# Side-chain swaps in a nanobody against a START domain-containing protein

The starting design is a 116-residue nanobody that lies against a helical stretch of its target, a START domain-containing protein, and reaches onto nearby strands and a loop.

Target sequence: RKYILSCKQNEVPLSVPWDPSNQKGMGFNNVLALTLLASRGAWELVSVQNGIKLYSCEEGGLLSFRIEMRACVSAEQAFLLLSDLQHRAAWDKHYQKCSLIQAADEDDAIYSVESLAIRKGLRPQDFVVLMSRRRPCQSSRDPYVIAFRSVTLPAAPPSPDFTRSEVLCAGFIVQQLNSSETRISYYNQATPAVLPYISKDIAGLSVESHALFLACKTFLENN

Starting nanobody: QLQLVESGGGLVQAGGSLRLSCTASGSTGSSGWFRQGPGKEREFVAYIFWGGGETYYADSVKGRFTISRDNAKNTLYLQMNSLKSEDTAVYYCAALVVRGSVNFVWGKGTRVTVSS

Computed backbone of the complex, before any changes:
């Protein structure tokens, strides 16, 4: 309660205007932000269920989450499946509709996403997000990265049918562990505006996150 | 245990130039420079993507700063030209290392002071 109440939405710049003249730079910033979030040293274990670990980290009045799991799927296949937002509804029951708005290239694209609120009485929400993805290059041990960040553009103004919500920094980091297993880590830097659509507290977030990512693991292993 | 050591900081007059170096104790992935000015948050300055050598710059330094890398020496450089008082900051080198988990390894920083 104290942490949630101390967060001020207007102190954190959330969405950035899409700049068509700097598409590669915006994609890079998106991937860099996720990489910096992942490399923080202050992740605290919250819960473990079915081998799926939930961590949290608080910095600057923002609560961030990390889900870590292993799946019997190749890193490349997991990357392809997780970056295909049209298939996300197969495992993420809160995703209702996903529409491509524009593609800058194969690895950077803007989507409109509609999602149900988990909490009763809230309107459905929508997002306009830049998805930026990067593959390991050469024989590097770099991970696969799929990063999301909200952007604004004139072609996708807020609609009265939805609460326009914002993703500051979220995404997947996918690492091949051995010939049969892949480590999948999901990160989300929650904002005060998004928290009421997810949960009031850590305990509620833990239950919902474990259920969601168990479905994700099952989906990855069956495809 | 990767270590990054910055050098080359100092006092310089506005309009002057300075070259920062960051030597790594081993191979790194993508790497870059960040800075923290007085009373400000740490901000991105310049980055070089390891696999393709693609470079990225913050708008505030574009055209004035150049990032480069010597892979044989495990050394990252930042050439800073046309320095302004707003460039006064502690400059940090950072490099991506993936060993089990993803880590951004940071140097201790080198101070740059630009006098008017």
């Amino acid at each position: 309660r104290k942490y949630i109440l101390s967060c001020k939405q207007n102190e954190v710049p959330l969405s950035v205007p899409w700049d068509p003249s700097n598409q590669k730079g915006m994609g890079f910033n998106n991937v860099l932000a996720l990489t910096l979030l992942a490399s923080r040293g202050a992740w605290e274990l919250v819960s473990v269920q079915n081998g799926i670990k939930l961590y949290s980290c608080e910095e600057g009045g923002l609560l961030s989450f990390r889900i870590e799991m292993r799946a019997c799927v190749s890193a490349e296949q997991a990357f392809l499946l997780l970056s295909d937002l049209q298939h996300r509804a197969a495992w993420d029951k809160h995703y209702q509709k996903c529409s491509l708005i524009q593609a800058a290239d194969e690895d950077d694209a803007i989507y409109s996403v509609e999602s149900l609120a988990i909490r009763k009485g809230l309107r459905p929400q929508d997002f306009v997000v830049l998805m930026s993805r990067r593959r390991p290059c050469q024989s590097s041990r770099d991970p696969y990265v799929i990063a999301f960040r909200s952007v604004t553009l004139p072609a996708a103004p807020p609609s009265p049918d939805f609460t326009r919500s914002e993703v500051l920094c979220a995404g997947f980091i996918v690492q091949q562990l051995n010939s049969s297993e892949t480590r999948i880590s999901y990160y989300n830097q929650a904002t005060p505006a998004v928290l009421p659509y997810i949960s009031k507290d850590i305990a509620g977030l833990s239950v919902e996150s474990h259920a969601l990512f168990l479905a994700c693991k099952t989906f990855l292993e069956n495809n | 245990q990767l270590q990054l050591v910055e050098s080359g900081g100092g006092l310089v007059q506005a309009g002057g130039s300075l070259r920062l170096s960051c030597t790594a104790s081993g191979s790194t992935g993508s790497s870059g420079w960040f800075r923290q000015g007085p009373g400000k948050e740490r901000e991105f300055v310049a980055y070089i993507f390891w696999g393709g050598g693609e470079t990225y710059y913050a708008d505030s330094v574009k055209g004035r700063f150049t990032i480069s890398r010597d892979n044989a020496k495990n050394t990252l450089y930042l050439q800073m030209n046309s320095l302004k008082s707003e460039d006064t900051a502690v400059y940090y080198c950072a490099a991506l290392v993936v060993r089990g988990s993803v880590n951004f390894v940071w140097g201790k920083g080198t101070r740059v002071t630009v006098s008017s």

Numbering is sequential along each chain, with no antibody scheme. Binder residues F34, F44, Y47, Y56, F104 and W106 cover the helical surface around target F28, L32 and L36, while binder E54 pairs with target K24. The binder loop carrying V98, G100 and V102 meets target P143, I173, Q175 and R183. All structures and changes in binding here are computed, not measured.

## 1. W50S

How does W50S affect affinity for the target? Predicted affinity rises sharply.

The binder's tryptophan only grazes target C137 and S140, whereas serine hydrogen-bonds to S140. A small polar group probably suits this loop better than a bulky ring. The variant becomes the running best.

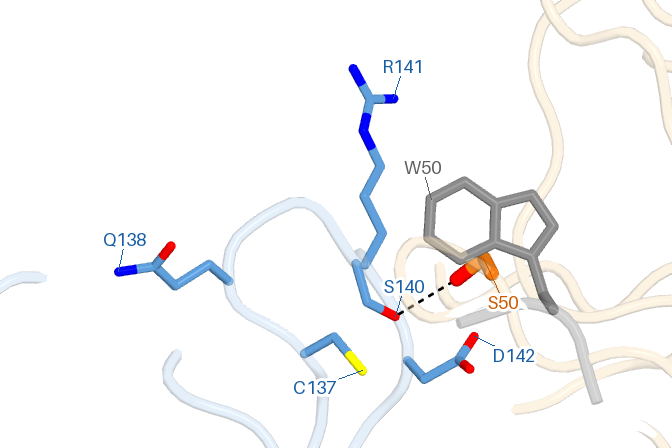
W50S, with the old side chain gray, the new one orange, and target residues including C137 and S140 blue. Each close-up shows one of several predicted models, with close polar atoms joined by dashes; the description keeps to bonds found in a majority of the models.

## 2. V102I

What would you expect from V102I? Expect weaker binding.

The binder's valine rests against target A38 and I173. Isoleucine keeps I173 but trades A38 for P143, suggesting that even one extra carbon alters the fit. Valine stays.

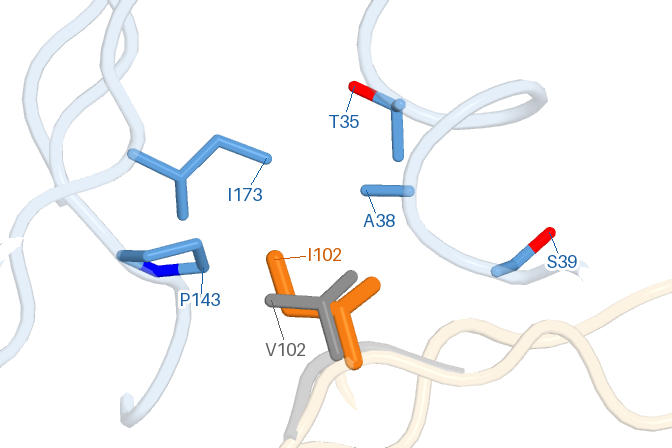
V102I beside target A38, P143 and I173.

## 3. E54Q and V102Q

The variant with E54Q and V102Q binds about as well as the running best: true or false? False; it is predicted to bind far worse.

No reliable pose emerges. The swaps remove the charge that pairs with target K24 and put a polar amide where valine meets target A38 and I173. Either could be responsible, and neither is kept.

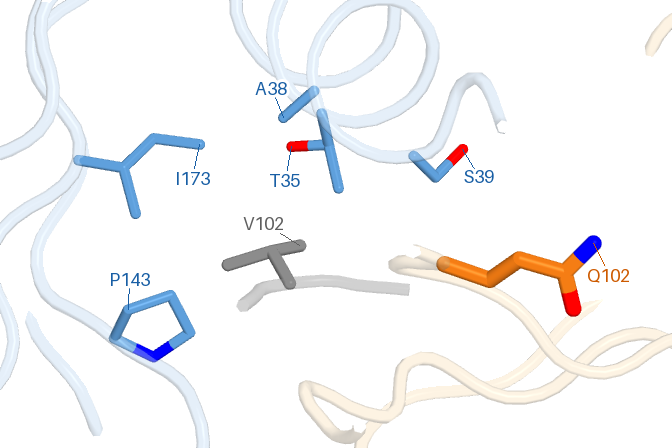
V102Q overlaid on the earlier pose, near target A38 and I173.

## 4. V98T

What does V98T do to affinity? Modelled affinity increases.

Valine lies against target P143 and Q175. Threonine, similar in shape but bearing a hydroxyl, hydrogen-bonds to the target's R141 backbone, while its own backbone bonds to Q175. Binder S101 also gains a hydrogen bond to target E68, and binder V102 now touches P143 and Q175. The whole loop seems better seated, and the swap is kept.

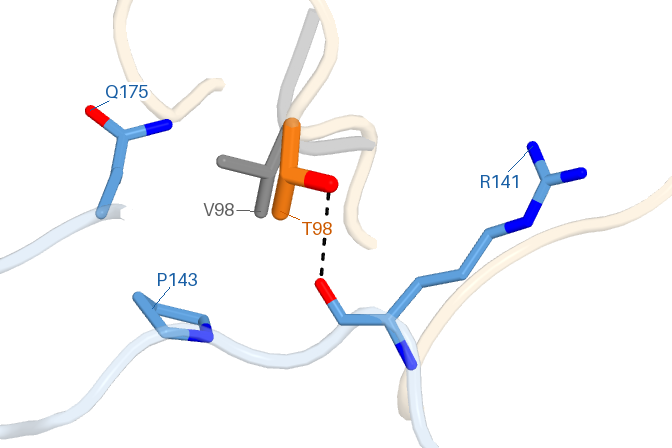
V98T among target R141, P143 and Q175.

## 5. G100D

What should happen if G100D is applied? Expect much weaker binding.

The glycine backbone hydrogen-bonds to target Q175 and R183. The aspartate variant cannot be placed with confidence, so there are no new contacts to explain the drop. Glycine stays.

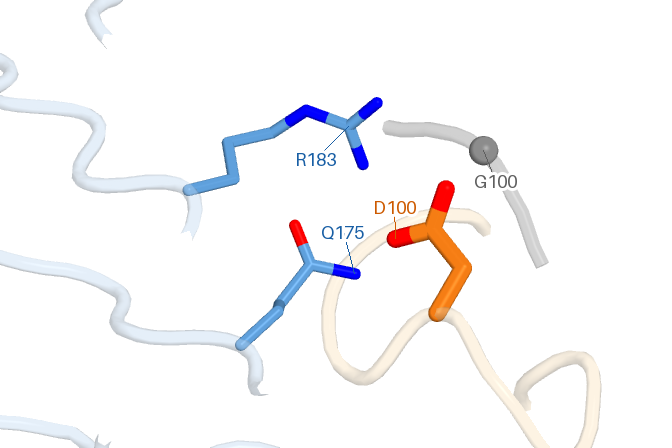
G100D superimposed on the earlier pose, beside target Q175 and R183.

## 6. G29K

G29K leaves binding about the same: true or false? False; computed binding is far worse.

Glycine brushes target D142. Lysine forms a salt bridge with target E44, but the nanobody shifts, and binder S30, F49 and S50 lose their respective contacts with target D142, R134 and S140. The new charge pair apparently cannot repay those losses. The swap is dropped.

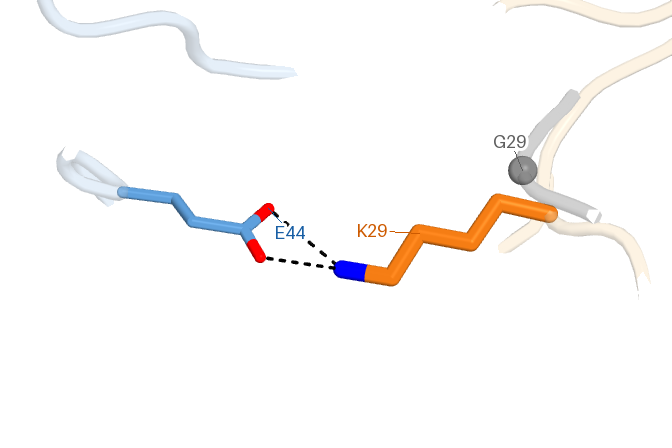
G29K near target E44, with the old binder laid onto the new pose.

## 7. F49L and E54W

How do F49L and E54W together affect affinity? Predicted affinity falls steeply.

In the running best, binder F49 presses against target F28 and R134, and binder E54 now forms its salt bridge with R134. Leucine makes no lasting contact and tryptophan merely skims target C137, although binder W106 gains contact with target L36. Releasing R134 plausibly hurts, but the swaps cannot be judged separately. Both are discarded.

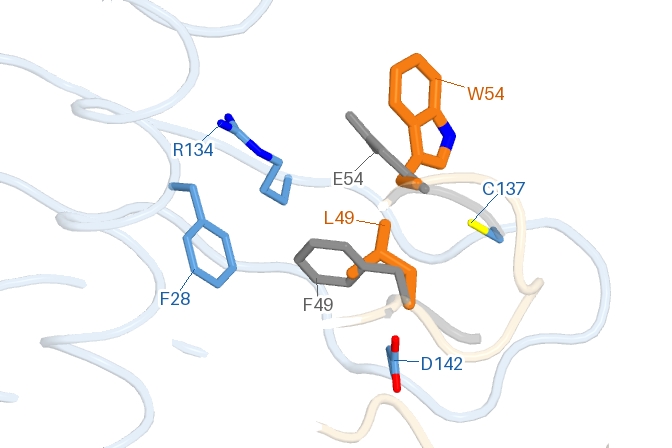
F49L and E54W with target F28, R134 and C137.

## 8. S30N and R99D

What would you expect from S30N with R99D? Expect stronger binding.

Asparagine keeps the backbone hydrogen bond to target D142 and replaces serine's side-chain bond with packing. Binder position 99 has no stable target contact before or after. Elsewhere, binder Y56 gains a hydrogen bond to target R134, and binder L96 meets target T35. Added negative charge might suit the target's nearby arginines, but neither swap can be credited alone. Both join the running best.

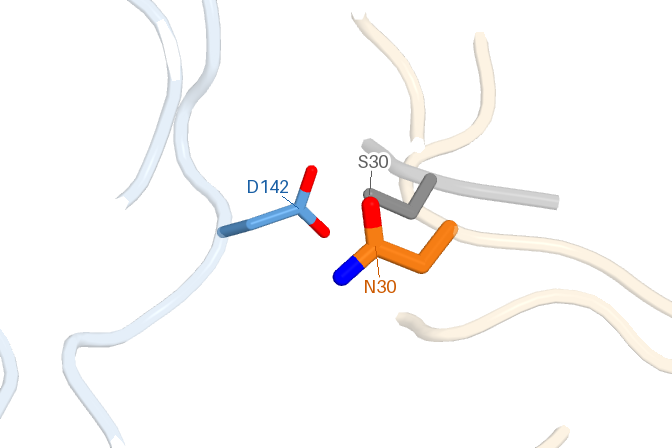
S30N next to target D142.

## 9. Y56V

The Y56V variant roughly matches the running best: true or false? False; it is modelled to bind worse.

Tyrosine lies against target K24 and F28 and hydrogen-bonds to R134. Valine touches target F28, N29 and L32 in a shifted pose. Despite some new contacts, binder F44 and Y47 leave F28, and binder F49 leaves R134. The long ring may help set the nanobody's orientation. Tyrosine stays.

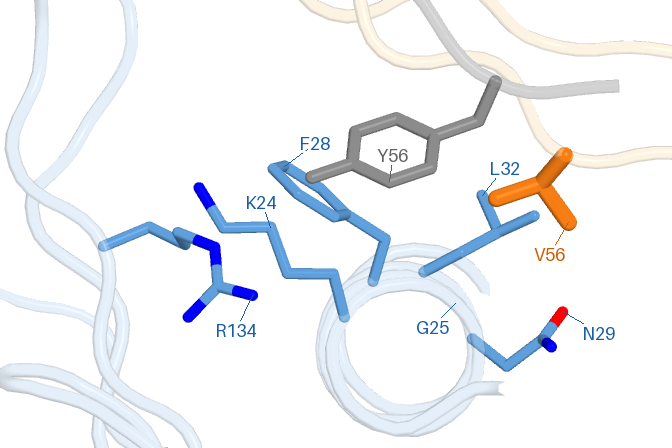
Y56V amid target K24, F28, N29, L32 and R134.

## 10. G51K and F104N

What is the effect of G51K with F104N? Computed affinity drops greatly.

Binder G51 scarcely reaches target C137, while binder F104 nestles among target L32, T35, L36 and S39. The variant has no dependable pose. Asparagine would cover that largely hydrophobic patch poorly, and lysine might crowd the target loop, but their shares are unknown. Neither is carried forward.

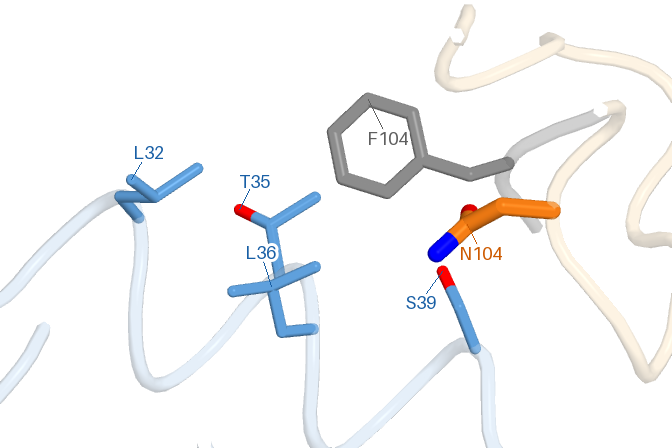
F104N placed on the earlier pose, facing target L32, T35, L36 and S39.

## 11. G100D

What would you expect from G100D on the current running best? Expect roughly unchanged binding.

Aspartate keeps glycine's backbone bond to target R183 but loses the one to Q175. Binder T98 and S101 also lose hydrogen bonds, while packing is both gained and lost. The same swap fares far worse in step 5, before S30N and R99D, so its cost appears to depend on the surrounding sequence. Glycine is retained.

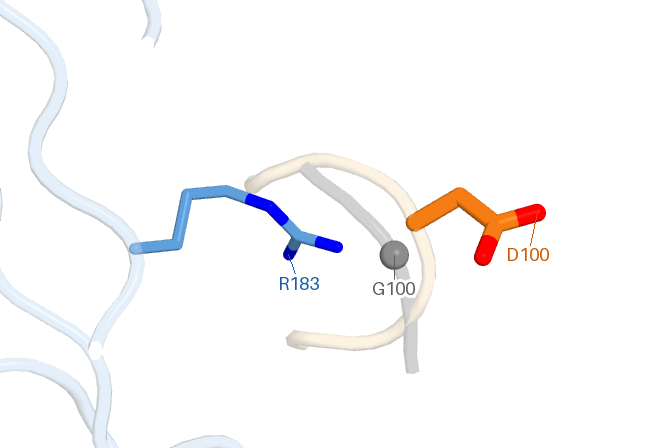
G100D beside target R183.

## 12. T98K

T98K makes little difference to binding: true or false? False; predicted binding is much weaker.

Threonine hydrogen-bonds with target R141 and Q175, whereas the lysine variant finds no convincing placement. A long, positive side chain may fit badly beside R141, which is itself positive. Threonine stays.

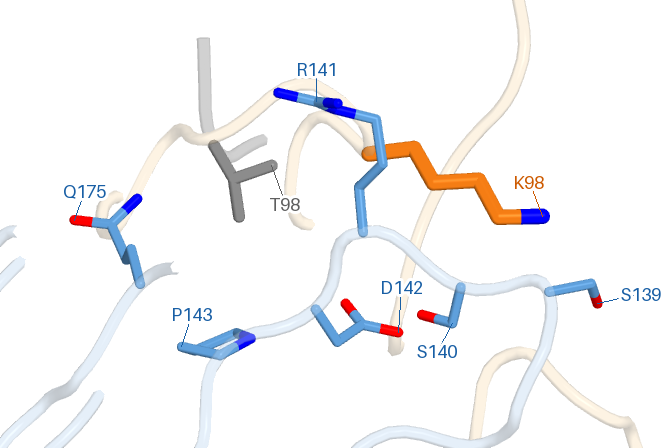
T98K overlaid on the earlier pose, near target R141, P143 and Q175.

## 13. G29F

How does G29F change affinity? Modelled affinity decreases sharply.

Glycine makes only glancing contact with target D142, and the phenylalanine variant yields no trustworthy pose. Together with G29K, this suggests that the position needs glycine's small size or backbone freedom. The swap is rejected.

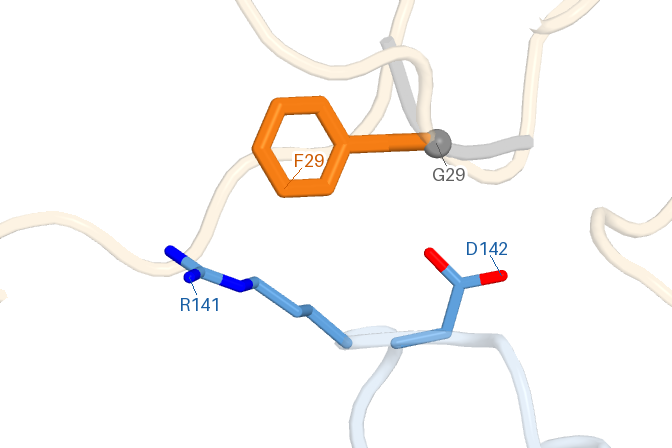
G29F set on the earlier pose, by target R141 and D142.

## 14. Y56F and T98Y

What should follow from Y56F with T98Y? Expect far weaker binding.

Phenylalanine still covers target K24 and F28 but lacks the hydroxyl to bond with R134. The new tyrosine leans on target D142, P143 and Q175 without threonine's hydrogen bonds. Binder E54 loses its salt bridge, and binder G100 and S101 lose bonds to target Q175 and E68. Packing seems a poor substitute for these polar links, though neither swap is isolated. Both are dropped.

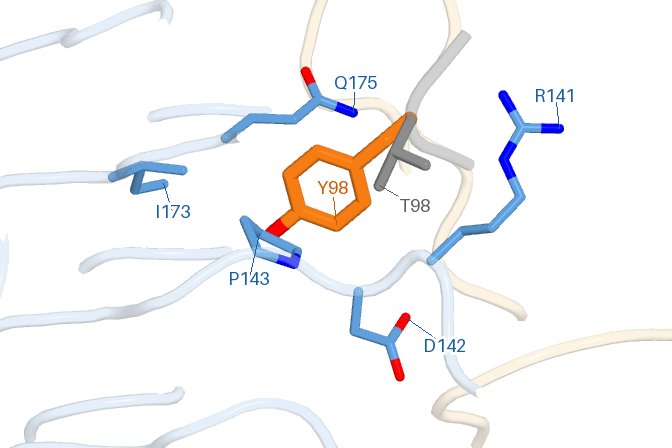
T98Y among target R141, D142, P143 and Q175.

## 15. Y56T

The Y56T variant and the running best bind about equally: true or false? False; the variant is predicted to bind far worse.

Threonine touches target F28 and hydrogen-bonds to target N29, giving up tyrosine's contacts with K24 and R134. As with valine, the pose moves, and binder F44, Y47 and F49 lose contacts. A short, branched side chain probably cannot span this surface. Tyrosine stays.

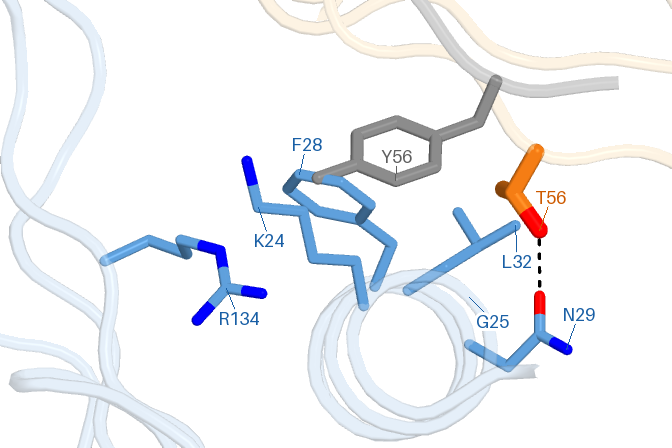
Y56T with target K24, F28, N29 and R134.

## The overall best and what the target wants

The best design comes from step 8 and carries S30N, W50S, V98T and R99D. It has a confidently modelled interface and is predicted to bind far better than the start.

Final nanobody: QLQLVESGGGLVQAGGSLRLSCTASGSTGNSGWFRQGPGKEREFVAYIFSGGGETYYADSVKGRFTISRDNAKNTLYLQMNSLKSEDTAVYYCAALVTDGSVNFVWGKGTRVTVSS

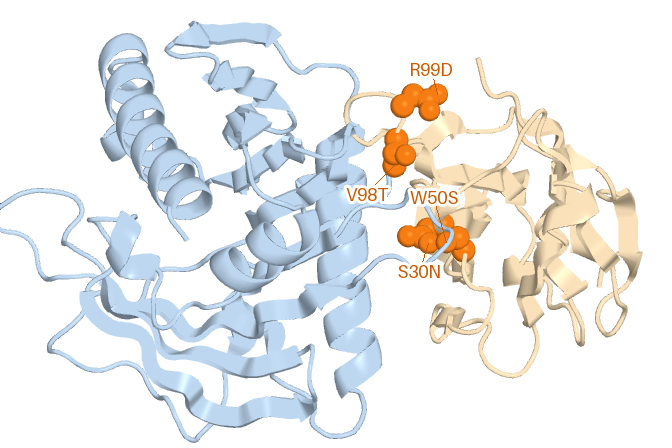
The final complex, with the target pale blue, the binder pale orange and side chains that differ from the start as orange spheres.

The predictions favor aromatic cover for the target's helical patch around F28, L32 and L36, supplied by binder F34, F44, Y47, F49, Y56 and F104. At its edge, target R134 takes a hydrogen bond from binder Y56 and a salt bridge from binder E54.

Along the target loop from S140 to D142, they favor compact polar residues: binder S50, T98 and N30, the last tested only alongside D99. Against the target's strands, they favor valine at binder position 102, with hydrogen bonds from binder S101 and the G100 backbone.

They argue against large side chains at binder positions 29, 50 and 98, short branched ones at 56, and isoleucine at 102. Aspartate at 100 is neutral at best. Above all, they disfavor swaps that gain a new contact while shifting the nanobody off its existing ones.